A binder to this site on the Stage 0 sporulation protein A homolog from Anaerocolumna has to satisfy a chemically mixed surface. A helix presents charged and polar side chains alongside leucines and isoleucines, and a neighbouring loop exposes its backbone. The problem is to cover the nonpolar parts without leaving buried polar groups unpaired.

All structures and outcomes here are computed rather than measured, so each change in binding reflects how favorably a variant's predicted interface is judged.

The target sequence is: MYKVLVVDDEPIAVESVVYMIKKNFESIDIVGTSRSGKDAIEKAHNLHPDIIIMDINMPGMNGLDAMKEIRLHIPNVSFIVISAYDYFAEAEVMGIEEYILKPVKEVKFIETLNRALSKIILAPMLFGHKS

The starting binder, a nanobody, is: QVQLVESGGGLVQAGGSLRLSCAASGSISGSLDFGWYRQAPGKQRDFLAVILYDGSADYADSVKGRFTISRDNAKNTAYLQMNSLKVEDTAVYYCAAVDTRRSTSPYWGQGTQVTVSS

Folding the sequences together gives this model.
């Protein structure tokens, strides 16, 4: 099963993402949830997720800084960014290919997560993933 | 259970072209994504190209510009158009497919031989 960490400072947002994953995917183990950038870094280090679904706009450490720190320890992790704001330019500089503006539509979320999983499964050498 | 059958392999002269097909059958959910790979004798299996259900595709640097992956969703079939073939392209070519909502393991075909003569 693919290991997924869900990160958002809003509990309802975390619950919504967890619900969409559990409803639509038999192939995913949600290894943890996090409500802050610092907690996300700690959990990524301990849980070694394949995919991190990351909110950007969080109190304290924002998700862009959290992702930079996580990549220092897990260079092969895939990120899916979900944000209420347009950080496309910043995400592009970081090489993040999967970005969803809130509100999250279920169809768009499923398509985005399927794309991320297919890259890990079928093309690991192109996307820095071990399979 | 999904089954994959590759076809279109054979003998071709350097500079020539071949089109490979990968037909999927069985219990298909309609969310299959496909990859093409090859393995020369004594070497590891190499990734060549991937195509997602939405038609987006990516390629290994070694074949970019010469190979094109495509798909026909109505037929559950993926294709690999191989142009400007070289002797070093000689290998067994494999198709893989996955339904990412249900499984972490791809289905594999049995392979089709491509031989490029100088």
């Amino acid at each position: 099963m693919y290991k997924v960490l869900v990160v958002d400072d809003e509990p309802i947002a975390v619950e919504s993402v967890v619900y969409m994953i559990k409803k639509n995917f038999e192939s995913i183990d949600i290894v943890g949830t996090s409500r802050s950038g610092k907690d996300a870094i700690e959990k990524a280090h301990n849980l070694h997720p394949d995919i991190i679904i990351m909110d950007i706009n969080m109190p304290g450490m924002n998700g862009l800084d959290a992702m930079k720190e996580i990549r220092l320890h897990i260079p092969n992790v895939s990120f899916i960014v979900i944000s209420a704001y347009d950080y496309f330019a910043e995400a592009e500089v970081m090489g993040i290919e999967e970005y969803i503006l809130k509100p999250v539509k279920e169809v768009k979320f499923i398509e985005t997560l399927n794309r991320a999983l297919s890259k890990i499964i079928l093309a690991p050498m192109l996307f820095g993933h071990k399979s | 259970q999904v089954q994959l059958v590759e076809s279109g392999g054979g003998l071709v002269q350097a500079g020539g072209s071949l089109r490979l097909s990968c037909a999927a059958s069985g219990s298909i959910s309609g969310s299959l994504d496909f990859g093409w790979y090859r393995q020369a004798p004594g070497k590891q299996r190499d990734f060549l190209a991937v195509i997602l259900y939405d038609g987006s595709a990516d390629y290994a640097d070694s074949v970019k510009g010469r190979f094109t992956i495509s798909r026909d969703n109505a037929k559950n079939t993926a294709y690999l158009q191989m142009n400007s073939l070289k002797v070093e392209d000689t290998a067994v070519y494999y198709c893989a497919a996955v339904d990412t909502r249900r499984s972490t393991s791809p289905y594999w075909g049995q392979g089709t031989q491509v031989t490029v003569s100088s």

Numbering runs sequentially along each chain, without an antibody scheme. At the outset, the binder's CDR2 lies by target R115 and the nonpolar patch of L122, A123 and L126, which framework F47 also covers. CDR1 meets target S118, and CDR3 reaches from the helix to the F25–S27 loop and the N-terminus. Each candidate is built on and compared with the template, the best design so far.

V50G underperforms in silico. The binder's V50, in CDR2, rests against target L122 and A123, whereas glycine makes no lasting contact. Removing the side chain probably leaves part of this patch uncovered, and the valine stays.

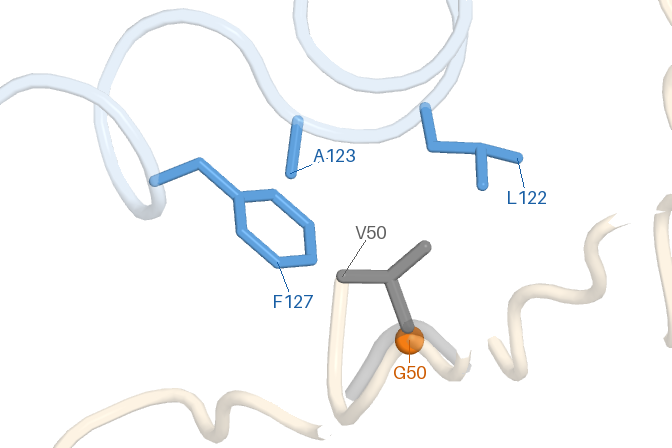
V50G near target L122, A123 and F127, with the old side chain gray, the new one orange and target residues blue. These views use one predicted model apiece and draw its polar contacts as dashes; the description keeps to bonds found in a majority of the models.

R101E is expected to bind about as well as the template. In CDR3, R101 leans on target F25 and pairs backbone to backbone with E26. Glutamate trades these contacts for a hydrogen bond to target N114, with small gains and losses elsewhere. Since reversing the charge matters so little, the arginine's charge seems to contribute little. The template is unchanged.

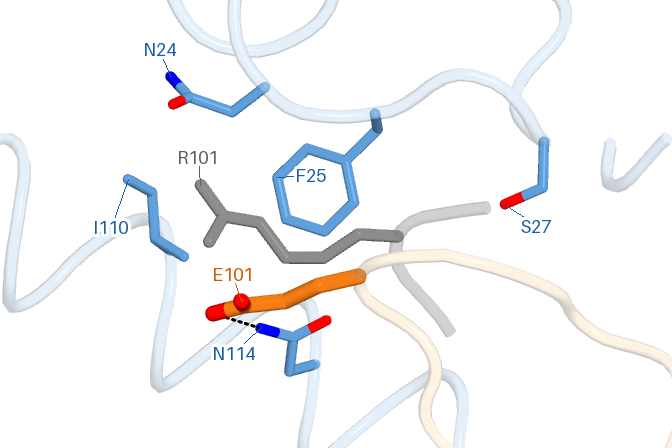
R101E beside target F25, S27, I110 and N114.

D33Y+T100F underperforms by a wide margin in silico. The binder's D33, in CDR1, hydrogen-bonds to target S118. Its T100, in CDR3, lies against target L117 and S118, bonding to N114 and, through its backbone, to S27. The candidate has no reliable modelled pose. Aromatic rings may crowd this polar center, but neither change can be blamed individually, and both are dropped.

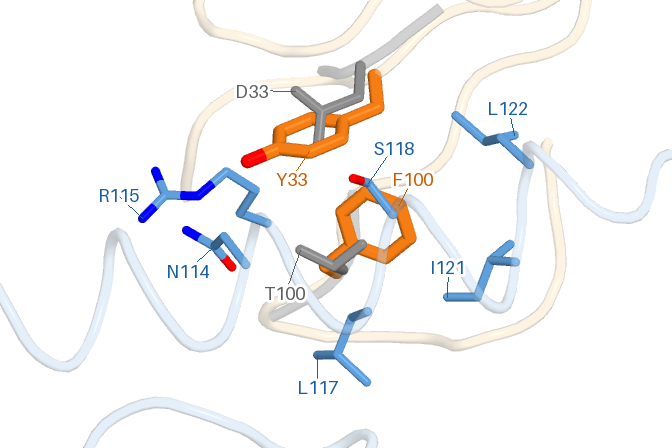
D33Y+T100F among target N114, R115, L117, S118, I121 and L122.

D33V+P106V is expected to be a much weaker binder. V33 still touches target S118 but cannot hydrogen-bond to it, and V106, in CDR3, loses the proline's contact with target I121. The binder shifts, and its framework Y37 gives up a hydrogen bond to the backbone of target L122. Either change could start the slippage, and neither is kept.

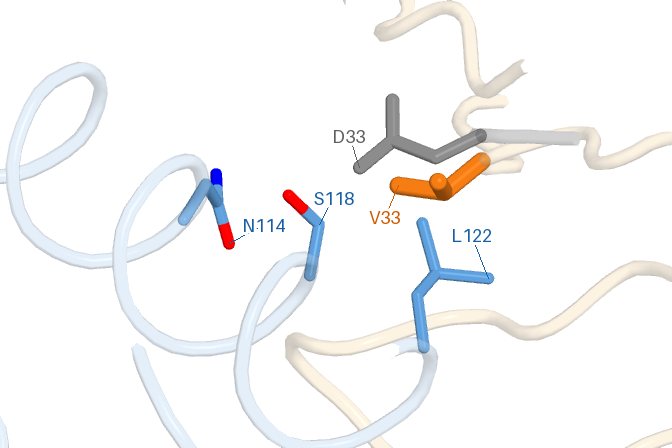
D33V with target N114, S118 and L122.

D58Y+R101F outperforms the template in silico. In CDR2, D58 touches target L126, while the tyrosine lies against K119 and F127. F101 preserves the contact with target F25 and the backbone pairing with E26, and extends to I110 and N114. The binder's D33 also gains a hydrogen bond to N114. Both rings plausibly suit their partly nonpolar surroundings better than charged groups do, although this comparison cannot divide the credit. The pair enters the template.

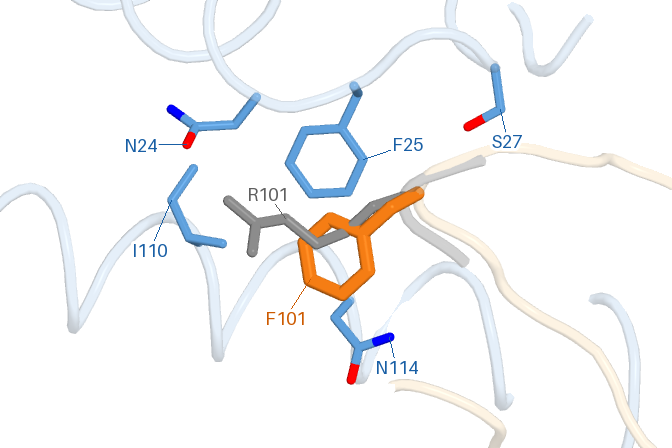
R101F alongside target F25, I110 and N114.

With D54E, a stronger binder is expected. D54, in CDR2, forms a salt bridge with target R115 in the starting design but has no stable partner in the current template. The longer glutamate reaches target E111, and later models also show it pairing with R115. Contact between acidic residues hardly explains a gain, so better reach toward the arginine is the likelier, though uncertain, reason. E54 is carried forward.

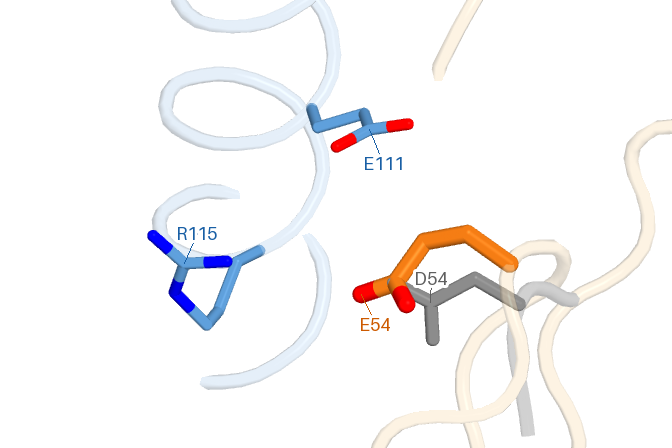
D54E next to target E111 and R115.

Y59F makes no appreciable difference in silico. This CDR2 residue only grazes target L126, with or without its hydroxyl group, which appears to have no role at the interface. The template keeps Y59.

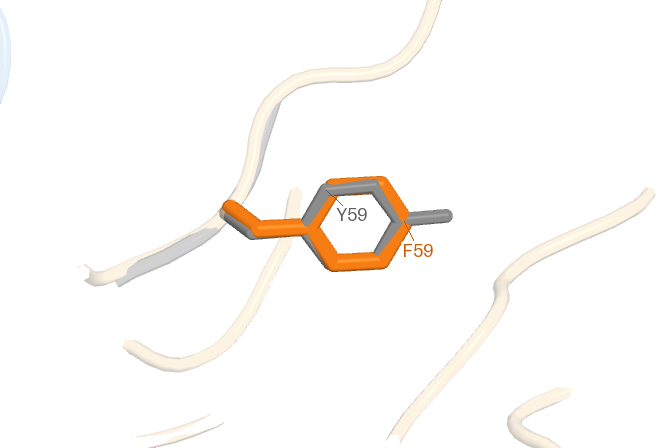
Y59F, with no target residue near enough to be drawn.

L52Y outperforms in silico. The CDR2 leucine contacts target R115, whereas tyrosine spreads across R115, S118 and K119, and the binder's T100 gains contact with target Y2. Arginine and lysine have long hydrocarbon stems on which a ring can lie, so the broader coverage is a plausible source of the gain. Y52 joins the template.

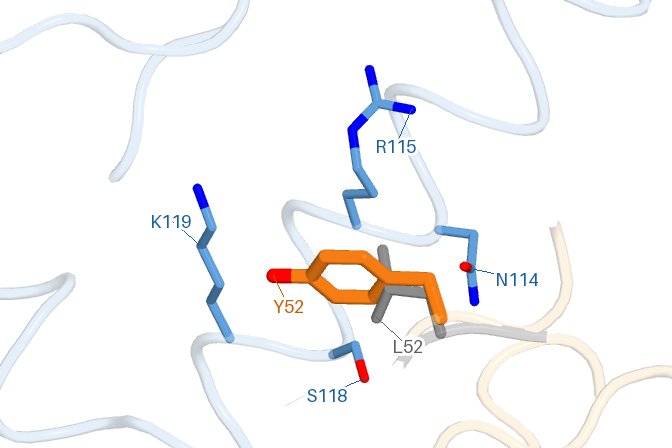
L52Y against target R115, S118 and K119.

For T104Y, the expectation is a far weaker binder. T104, in CDR3, sits on target M1 and Y2. The tyrosine instead turns to the helix, touching L117 and I121 and hydrogen-bonding to N114. Meanwhile the binder's T100 loses its hydrogen bonds to target N114 and S27 and its contact with Y2. The ring seems to win its contacts by displacing a well-placed neighbour, and T104 is retained.

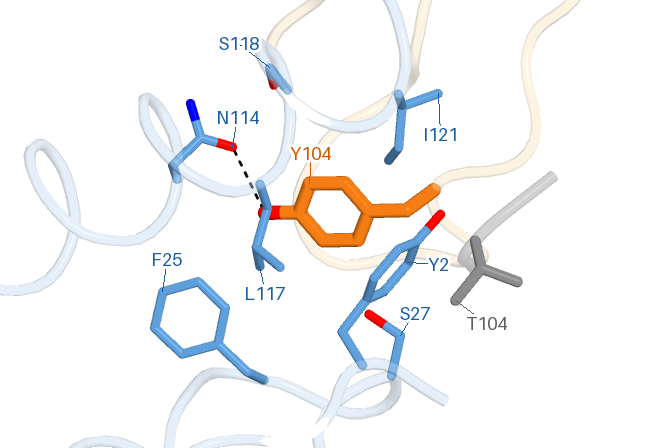
T104Y amid target Y2, S27, N114, L117 and I121.

V50I+F101Y underperforms the template in silico. I50 keeps the valine's contact with target L122 and adds K119. Y101 keeps the phenylalanine's contacts and adds a backbone hydrogen bond to target S27. However, the binder's F47 loses touch with L122, and its Y53 with N114. The added bulk may disturb these neighbours, though the responsible change is not isolated. Neither is adopted.

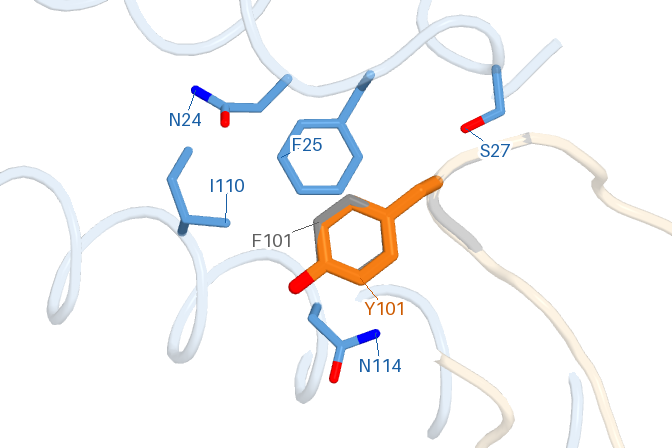
F101Y, from V50I+F101Y, near target F25, S27, I110 and N114.

Y52T+F101Y is expected to be a markedly weaker binder. Threonine retains contact with target R115 but leaves S118 and K119. Y101 behaves as before, and the binder's Y53 again loses N114, while T100 loses target Y2. Reduced coverage at position 52 would fit the earlier benefit of tyrosine there, but F101Y may share the cost. The template stands.

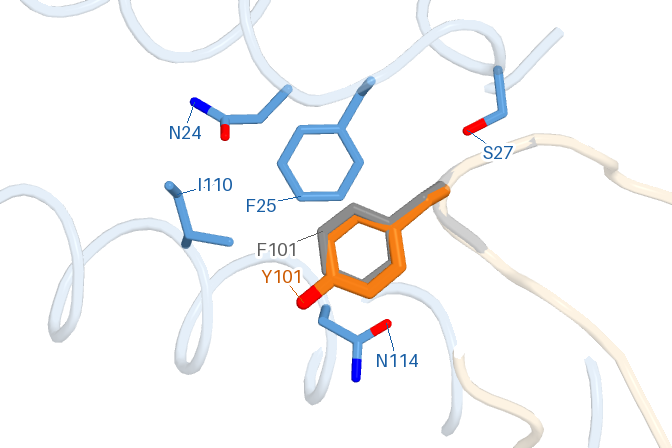
F101Y, from Y52T+F101Y, near target F25, S27, I110 and N114.

Y58I performs on a par with the template in silico. By this stage the binder's Y58 rests on target L126, and isoleucine touches both L126 and K119. The position apparently needs no aromatic ring, since a branched aliphatic group serves about equally. Y58 remains.

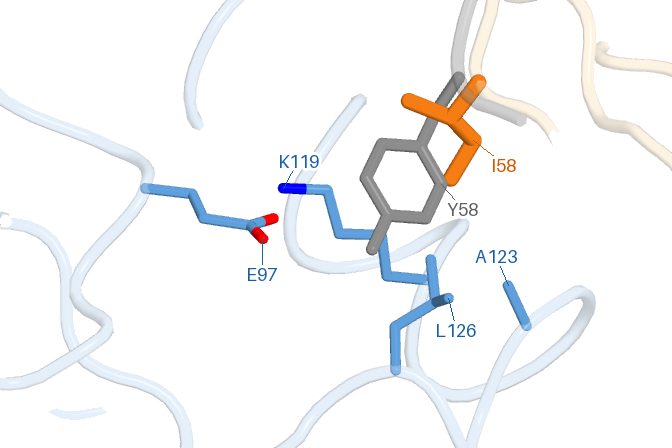
Y58I by target K119, A123 and L126.

D33M underperforms heavily in silico. The binder's aspartate hydrogen-bonds to target N114 and S118, and with methionine in its place no dependable pose emerges. Here the change at position 33 stands alone. Together with the tyrosine and valine candidates, it suggests that this spot needs a compact hydrogen-bond acceptor. D33 is kept.

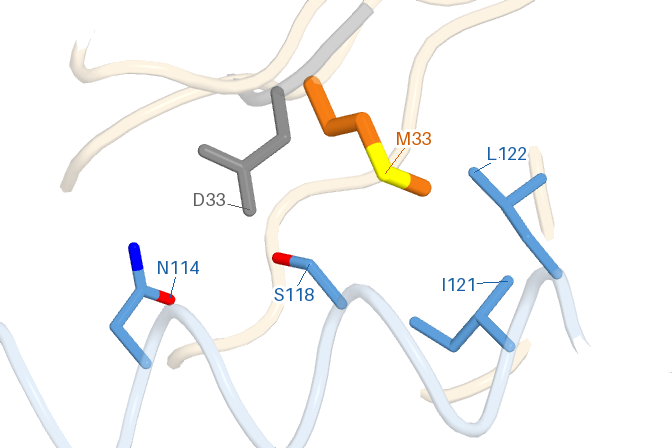
D33M facing target N114, S118, I121 and L122.

E54H+T100H is expected to bind far more weakly. In the template, E54 touches target E111 and forms a salt bridge with R115, while T100 fits among Y2, S27, N114, L117 and S118. The candidate's placement is too uncertain to assign contacts. Histidine removes the negative charge at one position and adds bulk at the other, and either could be costly. Both changes are discarded.

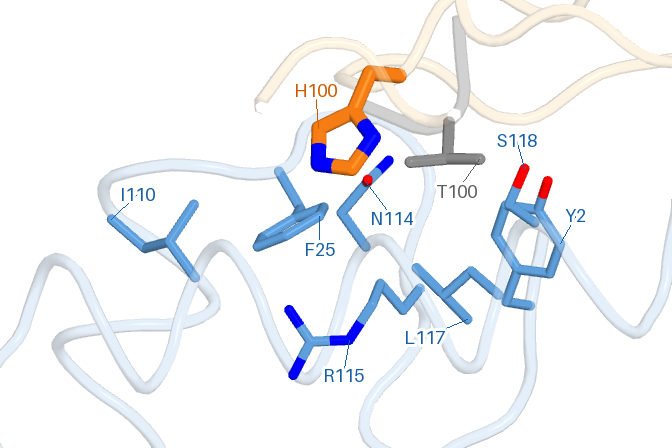
T100H, laid onto the earlier design's pose, among target Y2, F25, N114, L117 and S118.

Restoring the original residue with F101R underperforms sharply in silico. Arginine keeps the contact with target F25 and the backbone pairing with E26 and S27, but gives up I110 and N114. The binder's D33 and Y53 also lose their contacts with N114. This single change shows that the phenylalanine matters in the present template, probably by filling the space between loop and helix and steadying its neighbours. F101 stays.

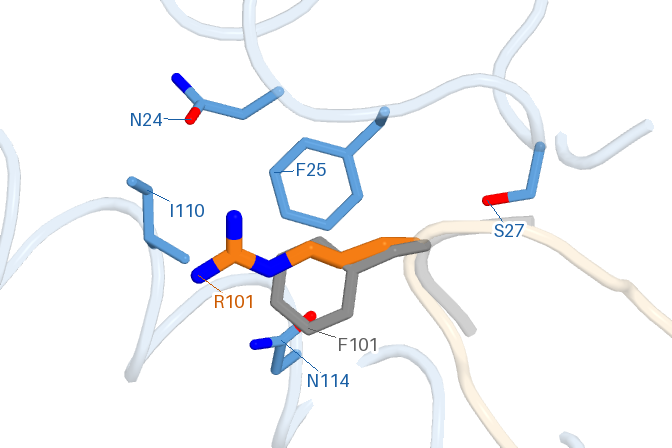
F101R beside target F25, S27, I110 and N114.

R102Q is expected to give a much weaker binder. R102, in CDR3, only brushes target E26 and S27, and glutamine makes no persistent contact. Yet the pose moves: the binder's D33 loses its hydrogen bond to N114 and its packing against S118, and F47 leaves L122. The arginine's own contacts do not explain so large an effect, though it might shape CDR3 or attract E26 from a distance. The change is not taken up.

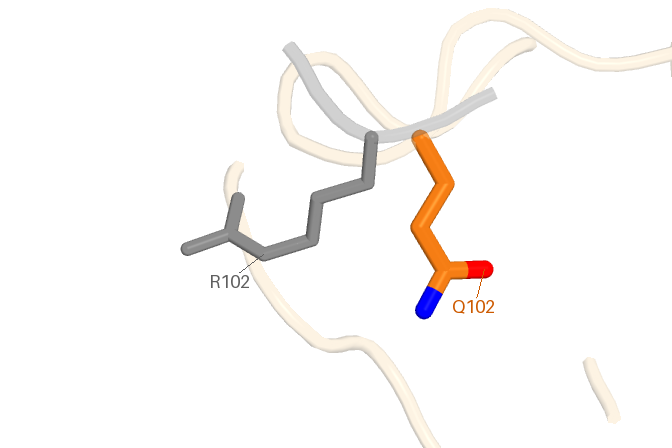
R102Q, with the old binder laid onto the new pose and no target residue near enough to be drawn.

The best design overall carries L52Y+D54E+D58Y+R101F. It far outperforms the starting nanobody in silico, and its interface is predicted with confidence.

Its sequence is: QVQLVESGGGLVQAGGSLRLSCAASGSISGSLDFGWYRQAPGKQRDFLAVIYYEGSAYYADSVKGRFTISRDNAKNTAYLQMNSLKVEDTAVYYCAAVDTFRSTSPYWGQGTQVTVSS

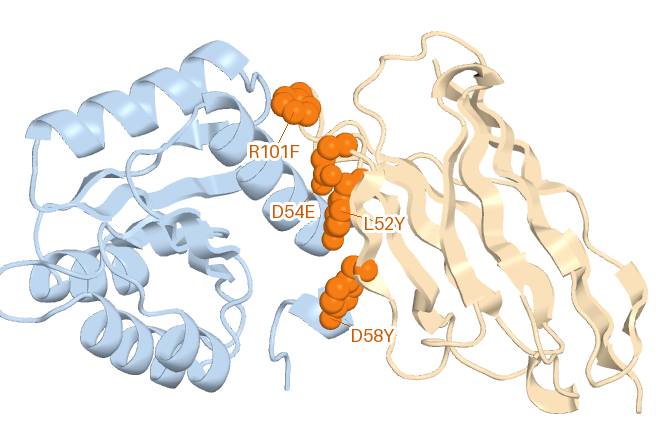
The whole final complex, with the target pale blue, the binder pale orange and the side chains that differ from the start as orange spheres.

The predictions favor a compact polar center with aromatic cover on either side. At the center, binder D33 bonds to target N114 and S118, and T100 links N114 to the loop at S27. Beside them, phenylalanine at 101 spans target F25, I110 and N114 while its backbone pairs with the loop, and tyrosine at 52 lies across R115, S118 and K119. Glutamate is preferred to aspartate at 54, within reach of R115. The target's nonpolar stretch from I121 to L126 is covered by binder Y37, F47, V50, V98 and P106, with tyrosine or isoleucine serving at 58.

The same predictions disfavor methionine at 33, glycine at 50, arginine at 101, glutamine at 102 and tyrosine in place of the small T104. Rings at 100 and tyrosine at 101 also warrant caution, although they appear only alongside other changes. Added bulk is favored where it extends coverage of the target and leaves the central hydrogen bonds and neighbouring contacts in place.